# Mutating a nanobody against a Bacillus DUF4467 protein

The target was a DUF4467 domain-containing protein from Bacillus.

Target sequence: MRRVLGCMVISAVALMSGCSNTYDKEIDKIISLESVKIKDAKKDIDKVERDKTCIKVYEDGRLIELNYKIRKGDSVSAYYKNIKGNYKWVVDSVAKATVNLEGKPVYQENNCE

Starting nanobody, numbered sequentially along the chain: QVQLQESGGGLVQPGGSLRLSCAASGLAPNELFLSWYRQAPGKERELVATTFFDDGIPQYADSVKGRFTISRDNAKNTVSLQMNSLKPEDTAVYYCNLILSTGGKYKSYWGQGTQVTVSS

Folding the sequences together gives this model.
């Protein structure tokens, strides 16, 4: 039986399968919302692709950061704060007031370097 | 179906004030993100202010923080942007934007825009 008793960052339990599933639905919703936001005719891309986005989750999911490229190496950072169980877009200054963005994320996905 | 109409734009001197309004029709509000964007000539459209339906906690671009105030009147189905201490750099077409969530999918709606010109 495979049970995840804790997350890979803070748990003494070594099983990992639940940590990626813990944020998986929320990340898909956030990617969809960011895609709608960037679908403005003034951007070079018309959707955000999860597998091409650096995704960082902070402080047990209090904040999710997306970083993705647009035209030729320019990149966008977007921040989503958990408010009453729903992730809502916030500006940089609110993200910095919510979590330590220089701290280690509890989960990350794709090339964040 | 969902229609947004901005009003309240115009010509104003630096240091002056304007109040923009955005009227929404065909909408039952649920899980709404209400935003003001602006686009100056030769520039990309940029976020000015946004607010959430449930909390009403506003967020602002750094360039307008302390000068602009977003507010919502649910009874009139309107969103307003109070713009004080206007600068020539605030000259732009201002757009109202609404994002709806239906079944976990998002749709974005835009108004036609209203011109704000700040000139001495």
């Amino acid at each position: 039986m495979r049970r995840v008793l804790g997350c890979m960052v803070i748990s003494a339990v070594a099983l990992m399968s639940g940590c990626s599933n813990t944020y998986d639905k929320e990340i898909d919703k956030i990617i969809s919302l960011e895609s709608v936001k960037i679908k403005d005719a003034k951007k070079d891309i018309d959707k955000v692709e999860r597998d091409k986005t650096c995704i960082k989750v902070y402080e047990d999911g209090r904040l999710i950061e997306l970083n993705y490229k647009i035209r030729k190496g320019d990149s966008v950072s977007a921040y989503y704060k958990n408010i009453k169980g729903n992730y809502k877009w916030v500006v940089d200054s609110v993200a910095k007031a919510t979590v330590n963005l220089e701290g280690k994320p509890v989960y990350q996905e794709n090339n964040c370097e | 179906q969902v229609q947004l109409q901005e009003s309240g734009g115009g010509l104003v001197q630096p240091g002056g004030s304007l109040r923009l309004s955005c009227a929404a029709s065909g909408l039952a509000p649920n899980e709404l993100f209400l935003s003001w964007y602006r686009q100056a000539p030769g520039k990309e459209r940029e976020l000015v202010a946004t607010t959430f339906f449930d909390d009403g906690i506003p967020q602002y671009a750094d360039s307008v923080k302390g000068r602009f105030t977003i507010s919502r009147d649910n009874a009139k189905n309107t969103v307003s942007l109070q713009m004080n201490s206007l600068k020539p750099e605030d000259t732009a077409v201002y757009y109202c934007n609404l994002i709806l969530s239906t079944g976990g999918k998002y749709k974005s709606y835009w108004g036609q825009g209203t011109q704000v010109t700040v000139s001495s």

All structures and binding outcomes here were computed, and none came from an assay.

## Mutant 1: F52D and K107Y

When F52D and K107Y were introduced, the predicted complex was weaker than the starting one. The binder's Phe52, in CDR2, had rested against target Lys88, while its Lys107, in CDR3, only grazed target Val36. The mutant could not be placed reliably, so neither mutation could be singled out, and the starting design remained the current lead.

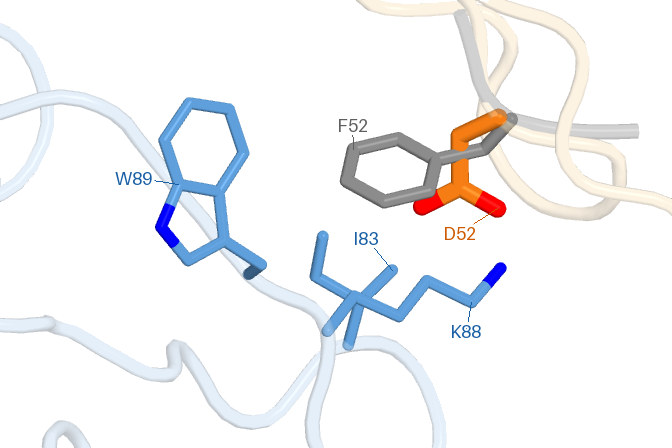
F52D overlaid on the starting complex near target Ile83, Lys88 and Trp89, with the old side chain gray, the new one orange and target residues blue. In every panel, a dashed line is a polar contact in that particular model; the description keeps to bonds found in a majority of the models.

## Mutant 2: Y106T and S108T

The bottom line on Y106T with S108T was poorer predicted binding. In CDR3, Tyr106 had lain across Ser32, Leu33 and Val36 of a target helix, with Ser108 just brushing that valine. No dependable binding mode emerged, though a small threonine would plausibly cover less of the helix than the ring had.

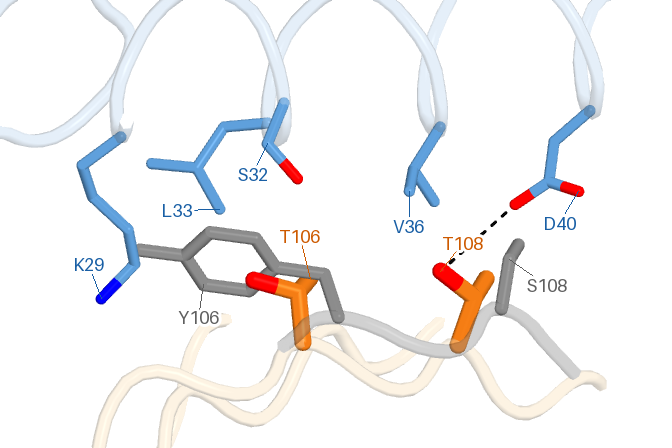
Y106T and S108T beside target Lys29, Ser32, Leu33, Val36 and Asp40.

## Mutant 3: K105V

Predicted binding under K105V was roughly preserved. Neither lysine nor valine at this CDR3 position made a lasting contact with the target, which probably explained the indifference. The mutation was not kept.

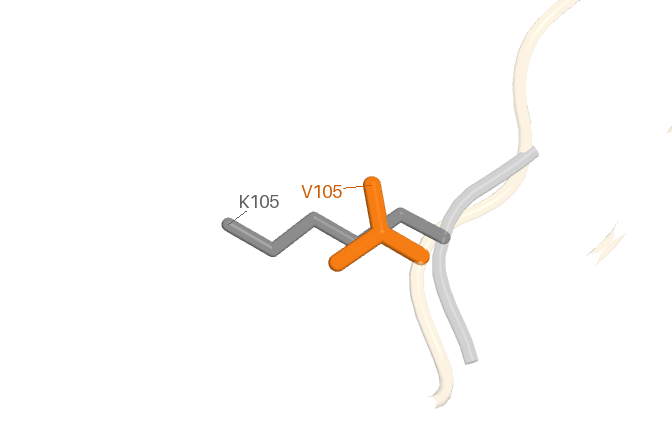
K105V, with no target residue near enough to draw.

## Mutant 4: I57Y

Against the target, the I57Y mutant was predicted to perform better than the current lead. Ile57 in CDR2 had found no consistent partner, whereas tyrosine hydrogen-bonded to target Lys81 and lay against target Ile83 and Val94. A ring tipped with a hydroxyl seemed well suited to this hydrophobic patch with an amine at its edge. This mutant became the current lead.

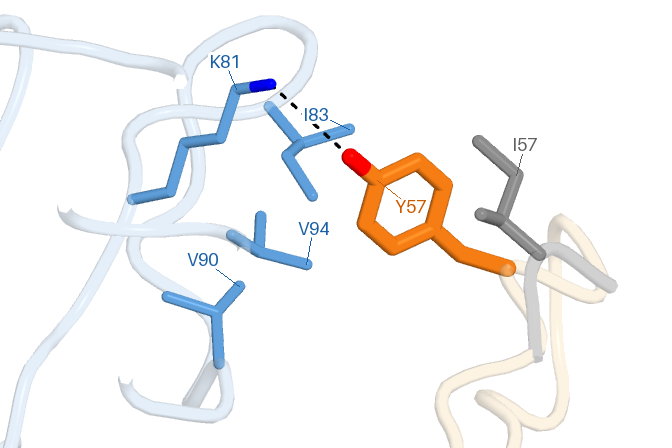
I57Y with target Lys81, Ile83, Val90 and Val94.

## Mutant 5: K105V

With K105V introduced on top of I57Y, the predicted verdict was essentially no change. Binder position 105 again stayed clear of the target. A salt bridge appeared between binder Asp55 and target Lys84 without evident benefit, and the valine was set aside.

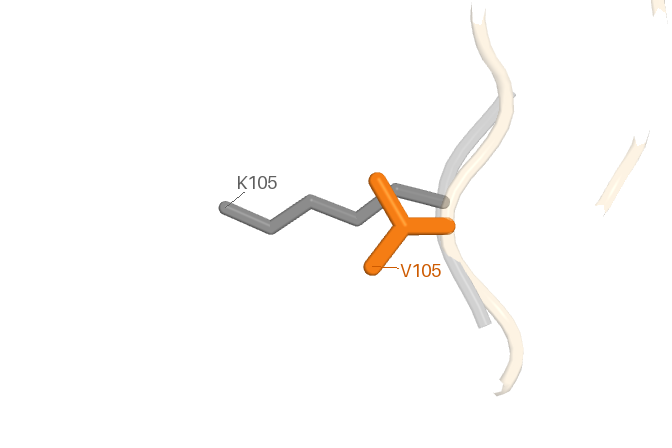
K105V in the Tyr57 background, with no target residue within drawing range.

## Mutant 6: I99D

When I99D was introduced, the modelled complex was far weaker. Ile99 in CDR3 had nestled against target Leu33 and Lys37, and the mutant had no trustworthy placement. I inferred that burying a carboxylate beside the leucine cost more than the nearby lysine could repay.

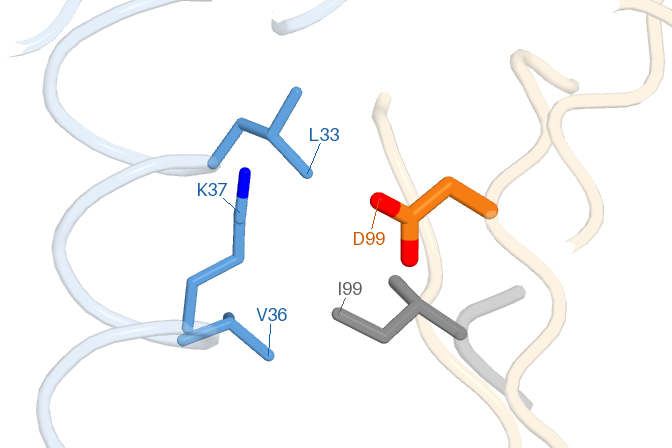
I99D facing target Leu33, Val36 and Lys37.

## Mutant 7: Y106R

For Y106R, the bottom line was much poorer predicted binding. The binder's tyrosine had covered target Ser32, Leu33 and Val36, but with arginine no clear arrangement was found. A flexible, charged side chain was probably a poor match for this largely nonpolar surface.

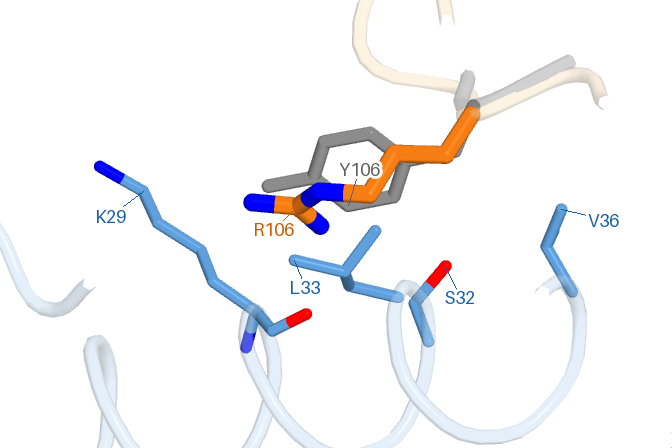
Y106R superimposed on the current lead's complex, near target Lys29, Ser32, Leu33 and Val36.

## Mutant 8: Y106W and S108L

Computed binding under Y106W and S108L was severely impaired. In the current lead, Tyr106 sat on the target helix and Ser108 hydrogen-bonded to target Asp40. A leucine side chain cannot make that bond, but with two mutations and no reliable structure, the cause remained open.

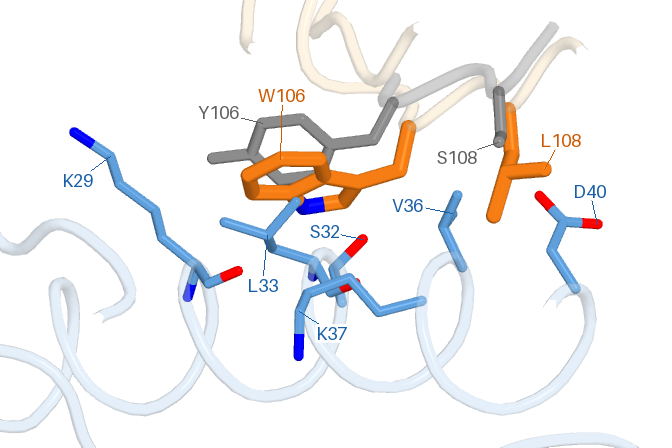
Y106W and S108L overlaid on the current lead's complex, along target Lys29, Leu33, Val36 and Asp40.

## Mutant 9: Y106N and S108N

The mutant carrying Y106N and S108N was predicted to perform far worse against the target than the current lead. Its position on the target was uncertain. Amides had replaced both the binder's ring over target Leu33 and its hydroxyl at target Asp40, and either loss might have mattered.

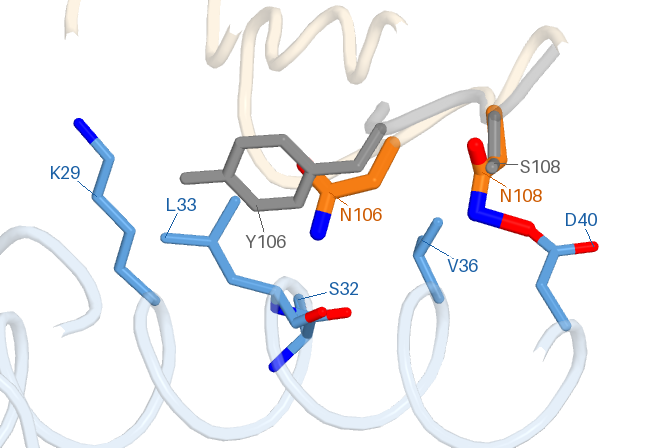
Y106N and S108N with target Ser32, Leu33, Val36 and Asp40.

## Mutant 10: F33I and F52D

With F33I and F52D introduced, the verdict for predicted binding was little change. In CDR1, Ile33 kept the phenylalanine's contact with target Leu33 but lost target Trp89. The binder's Asp52 gave up target Ile83, stayed against target Lys88 and formed a salt bridge with it.

Elsewhere, binder Tyr57 lost its bond to target Lys81, and binder Tyr106 slipped off target Val36. The new charge pair may have offset these losses. Neither mutation was carried forward.

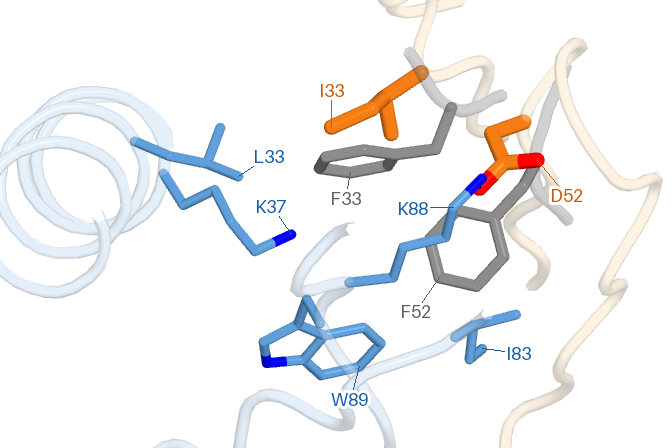
F33I and F52D among target Leu33, Lys37, Ile83, Lys88 and Trp89.

## Mutant 11: F52E and Q59W

When F52E and Q59W were introduced, the predicted complex was much weaker. Binder Phe52 had touched target Ile83 and Lys88. Gln59, also in CDR2, had hydrogen-bonded to the backbone of target Trp89 and Val91 amid several valines. Tryptophan cannot reproduce an amide's paired donor and acceptor, a plausible cause, although this poorly defined double mutant could not establish it.

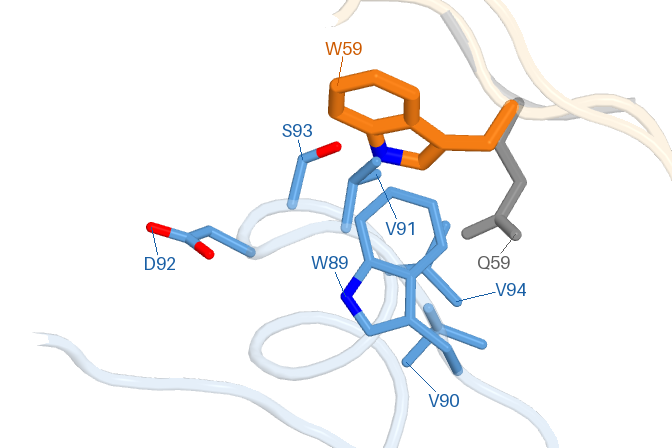
Q59W laid over the current lead's complex, near target Trp89, Val90, Val91 and Val94.

## Mutant 12: S108A

The bottom line on S108A was far poorer predicted binding. Alanine removed only the hydroxyl with which binder Ser108 had engaged target Asp40, yet no convincing complex remained. So large an effect from so small a change suggested that this hydrogen bond helped anchor CDR3.

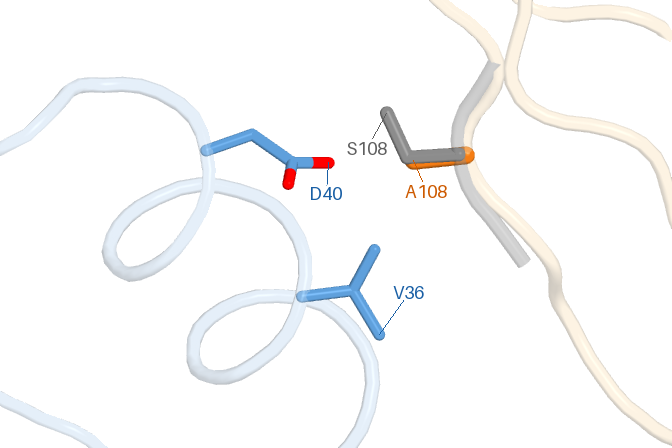
S108A superimposed on the current lead's complex, beside target Val36 and Asp40.

## Mutant 13: D54W and Y106A

Modelled binding under D54W and Y106A was impaired. Binder Asp54 had only skimmed target Lys88, and tryptophan there found no stable partner. Binder Ala106 still touched target Leu33 and Val36, but traded packing against target Ser32 for a hydrogen bond from its own backbone. Thinner coverage of the helix was a possible cause, though the mutations were not separated.

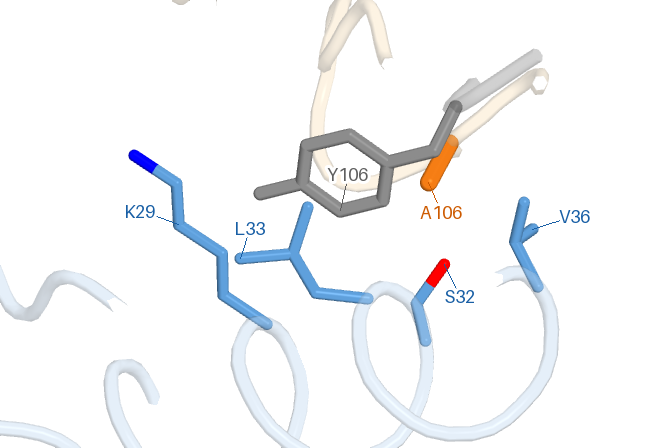
Y106A against target Lys29, Ser32, Leu33 and Val36.

## Mutant 14: Y106L

Against the target, Y106L was predicted to perform worse than the current lead. Leucine met the same target residues as tyrosine, namely Ser32, Leu33 and Val36, so the contacts alone did not explain the drop. Its branched shape may have fitted less snugly.

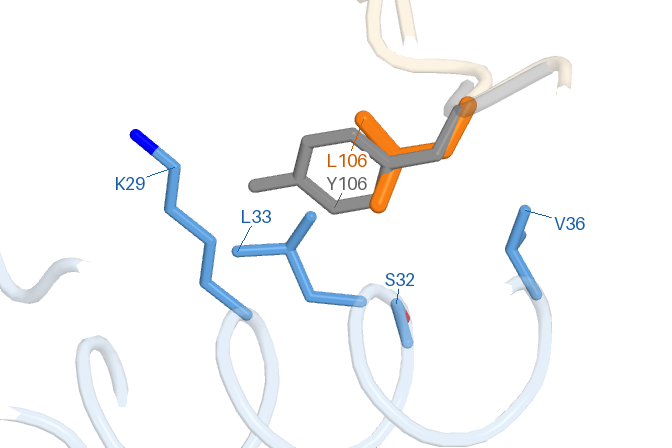
Y106L next to target Lys29, Ser32, Leu33 and Val36.

## Mutant 15: F33L and Y57P

Once F33L and Y57P were introduced, the predicted verdict was impairment. Both binder positions disengaged: 33 from target Leu33 and Trp89, and 57 from target Lys81, Ile83 and Val94. A salt bridge gained between binder Asp55 and target Lys84 apparently did not make up for the lost packing and hydrogen bond.

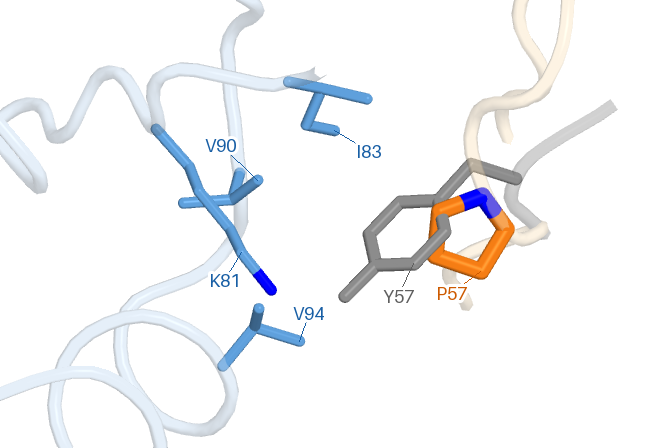
Y57P with target Lys81, Ile83, Val90 and Val94.

## Mutant 16: Y57Q and Y106F

When Y57Q and Y106F were introduced, the computed complex was far weaker. The binder lost the ring that had lain on target Ile83 and Val94, along with the hydroxyl of the ring covering target Leu33. No credible structure was available to apportion the damage.

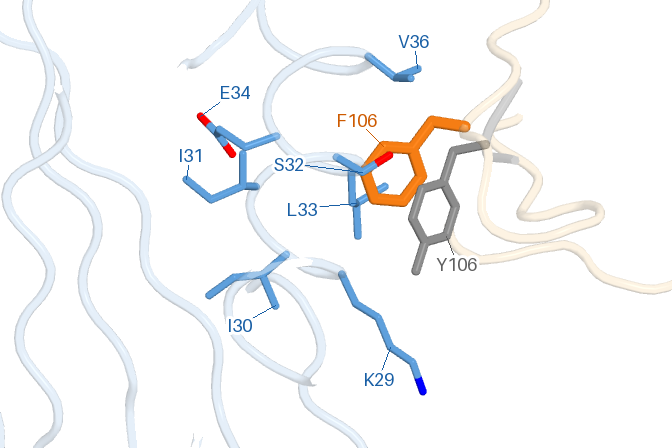
Y106F overlaid on the current lead's complex, with target Lys29 through Glu34 and Val36.

## Mutant 17: Y106F

For Y106F alone, the bottom line was much poorer predicted binding. Removing the hydroxyl was enough to leave the binder's placement unresolved. Its Tyr106 had shown no hydrogen bond to the target, only packing against Ser32, Leu33 and Val36, and leucine had done less harm, so the contacts did not account for this result.

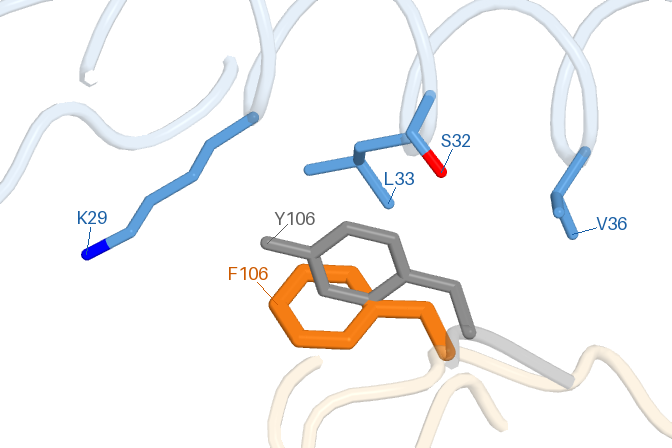
Y106F alone, superimposed on the current lead's complex near target Lys29, Ser32, Leu33 and Val36.

## Mutant 18: S101F and Y106W

Predicted binding under S101F and Y106W was greatly improved. Ser101 in CDR3 had made no persistent contact, but phenylalanine reached target Lys29. Binder Trp106 retained target Ser32, Leu33 and Val36, leaned on Lys29 as well, and hydrogen-bonded to its backbone, presumably through the indole NH. Elsewhere, binder Glu31 and Asp55 gained salt bridges to target Lys29 and Lys84 respectively, and binder Arg45 hydrogen-bonded to the backbone of target Asp40.

The rings seemed to extend the interface along the helix, but the credit belonged to the pair. Y106W had fared badly alongside S108L, perhaps because the binder then lacked Ser108, Phe101 or both. This mutant became the current lead.

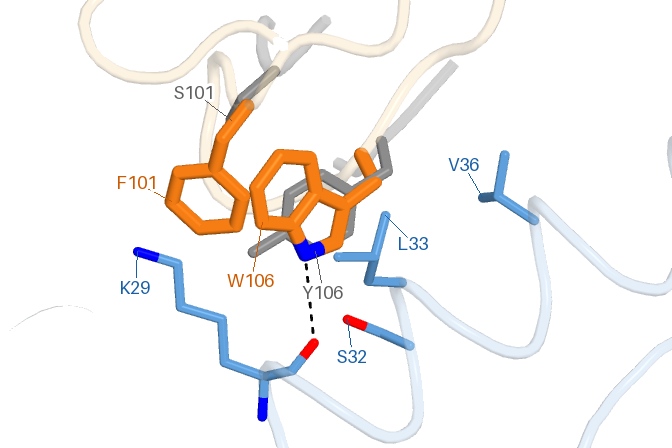
S101F and Y106W around target Lys29, Ser32, Leu33 and Val36.

## Mutant 19: S108E

With S108E introduced, the verdict for predicted binding was severe impairment. Binder Ser108 had still been bonded to target Asp40, and the mutant adopted no well-defined position. Glutamate cannot donate that hydrogen bond and would probably repel the aspartate, so the serine stayed.

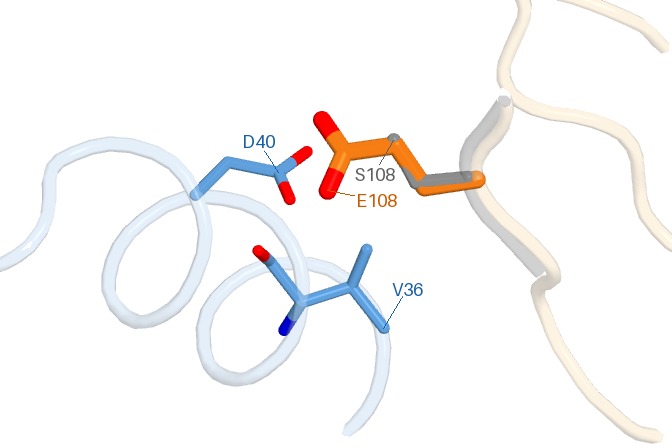
S108E laid over the current lead's complex, beside target Val36 and Asp40.

## The final design

The best design was mutant 18, carrying I57Y, S101F and Y106W. It was predicted to bind far better than the starting nanobody, although its modelled interface was only moderately certain.

Final sequence: QVQLQESGGGLVQPGGSLRLSCAASGLAPNELFLSWYRQAPGKERELVATTFFDDGYPQYADSVKGRFTISRDNAKNTVSLQMNSLKPEDTAVYYCNLILFTGGKWKSYWGQGTQVTVSS

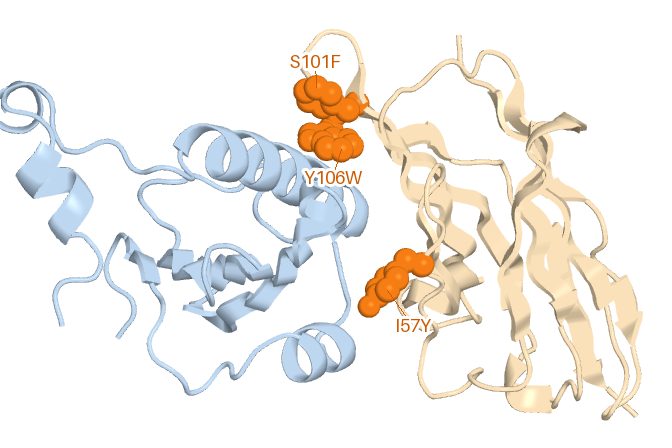
The whole final complex, with the target pale blue, the binder pale orange and side chains that differ from the start as orange spheres.

## What this target wants from a binder

Along the target helix from Lys29 to Asp40, the predictions favored hydrophobic cover with well-placed hydrogen bonds. On the binder, that meant Phe101 and Trp106 together, a nonpolar Ile99, and the small hydroxyl of Ser108 directed at target Asp40.

Around the target's strands, they favored binder Tyr57, spanning target Lys81, Ile83 and Val94. The best model also retained binder Gln59 against the target backbone, binder Leu47 and Thr50 on target Trp89, and acidic side chains facing target lysines. Binder positions 33 and 52 tolerated isoleucine and aspartate as a pair, and valine at 105 made little difference.

The predictions argued against aspartate at binder position 99, against replacing Ser108, and against every substitution tried at 106 except tryptophan accompanied by Phe101. Removing binder Tyr57 or Gln59 also looked unfavorable, though each was tested only alongside another mutation.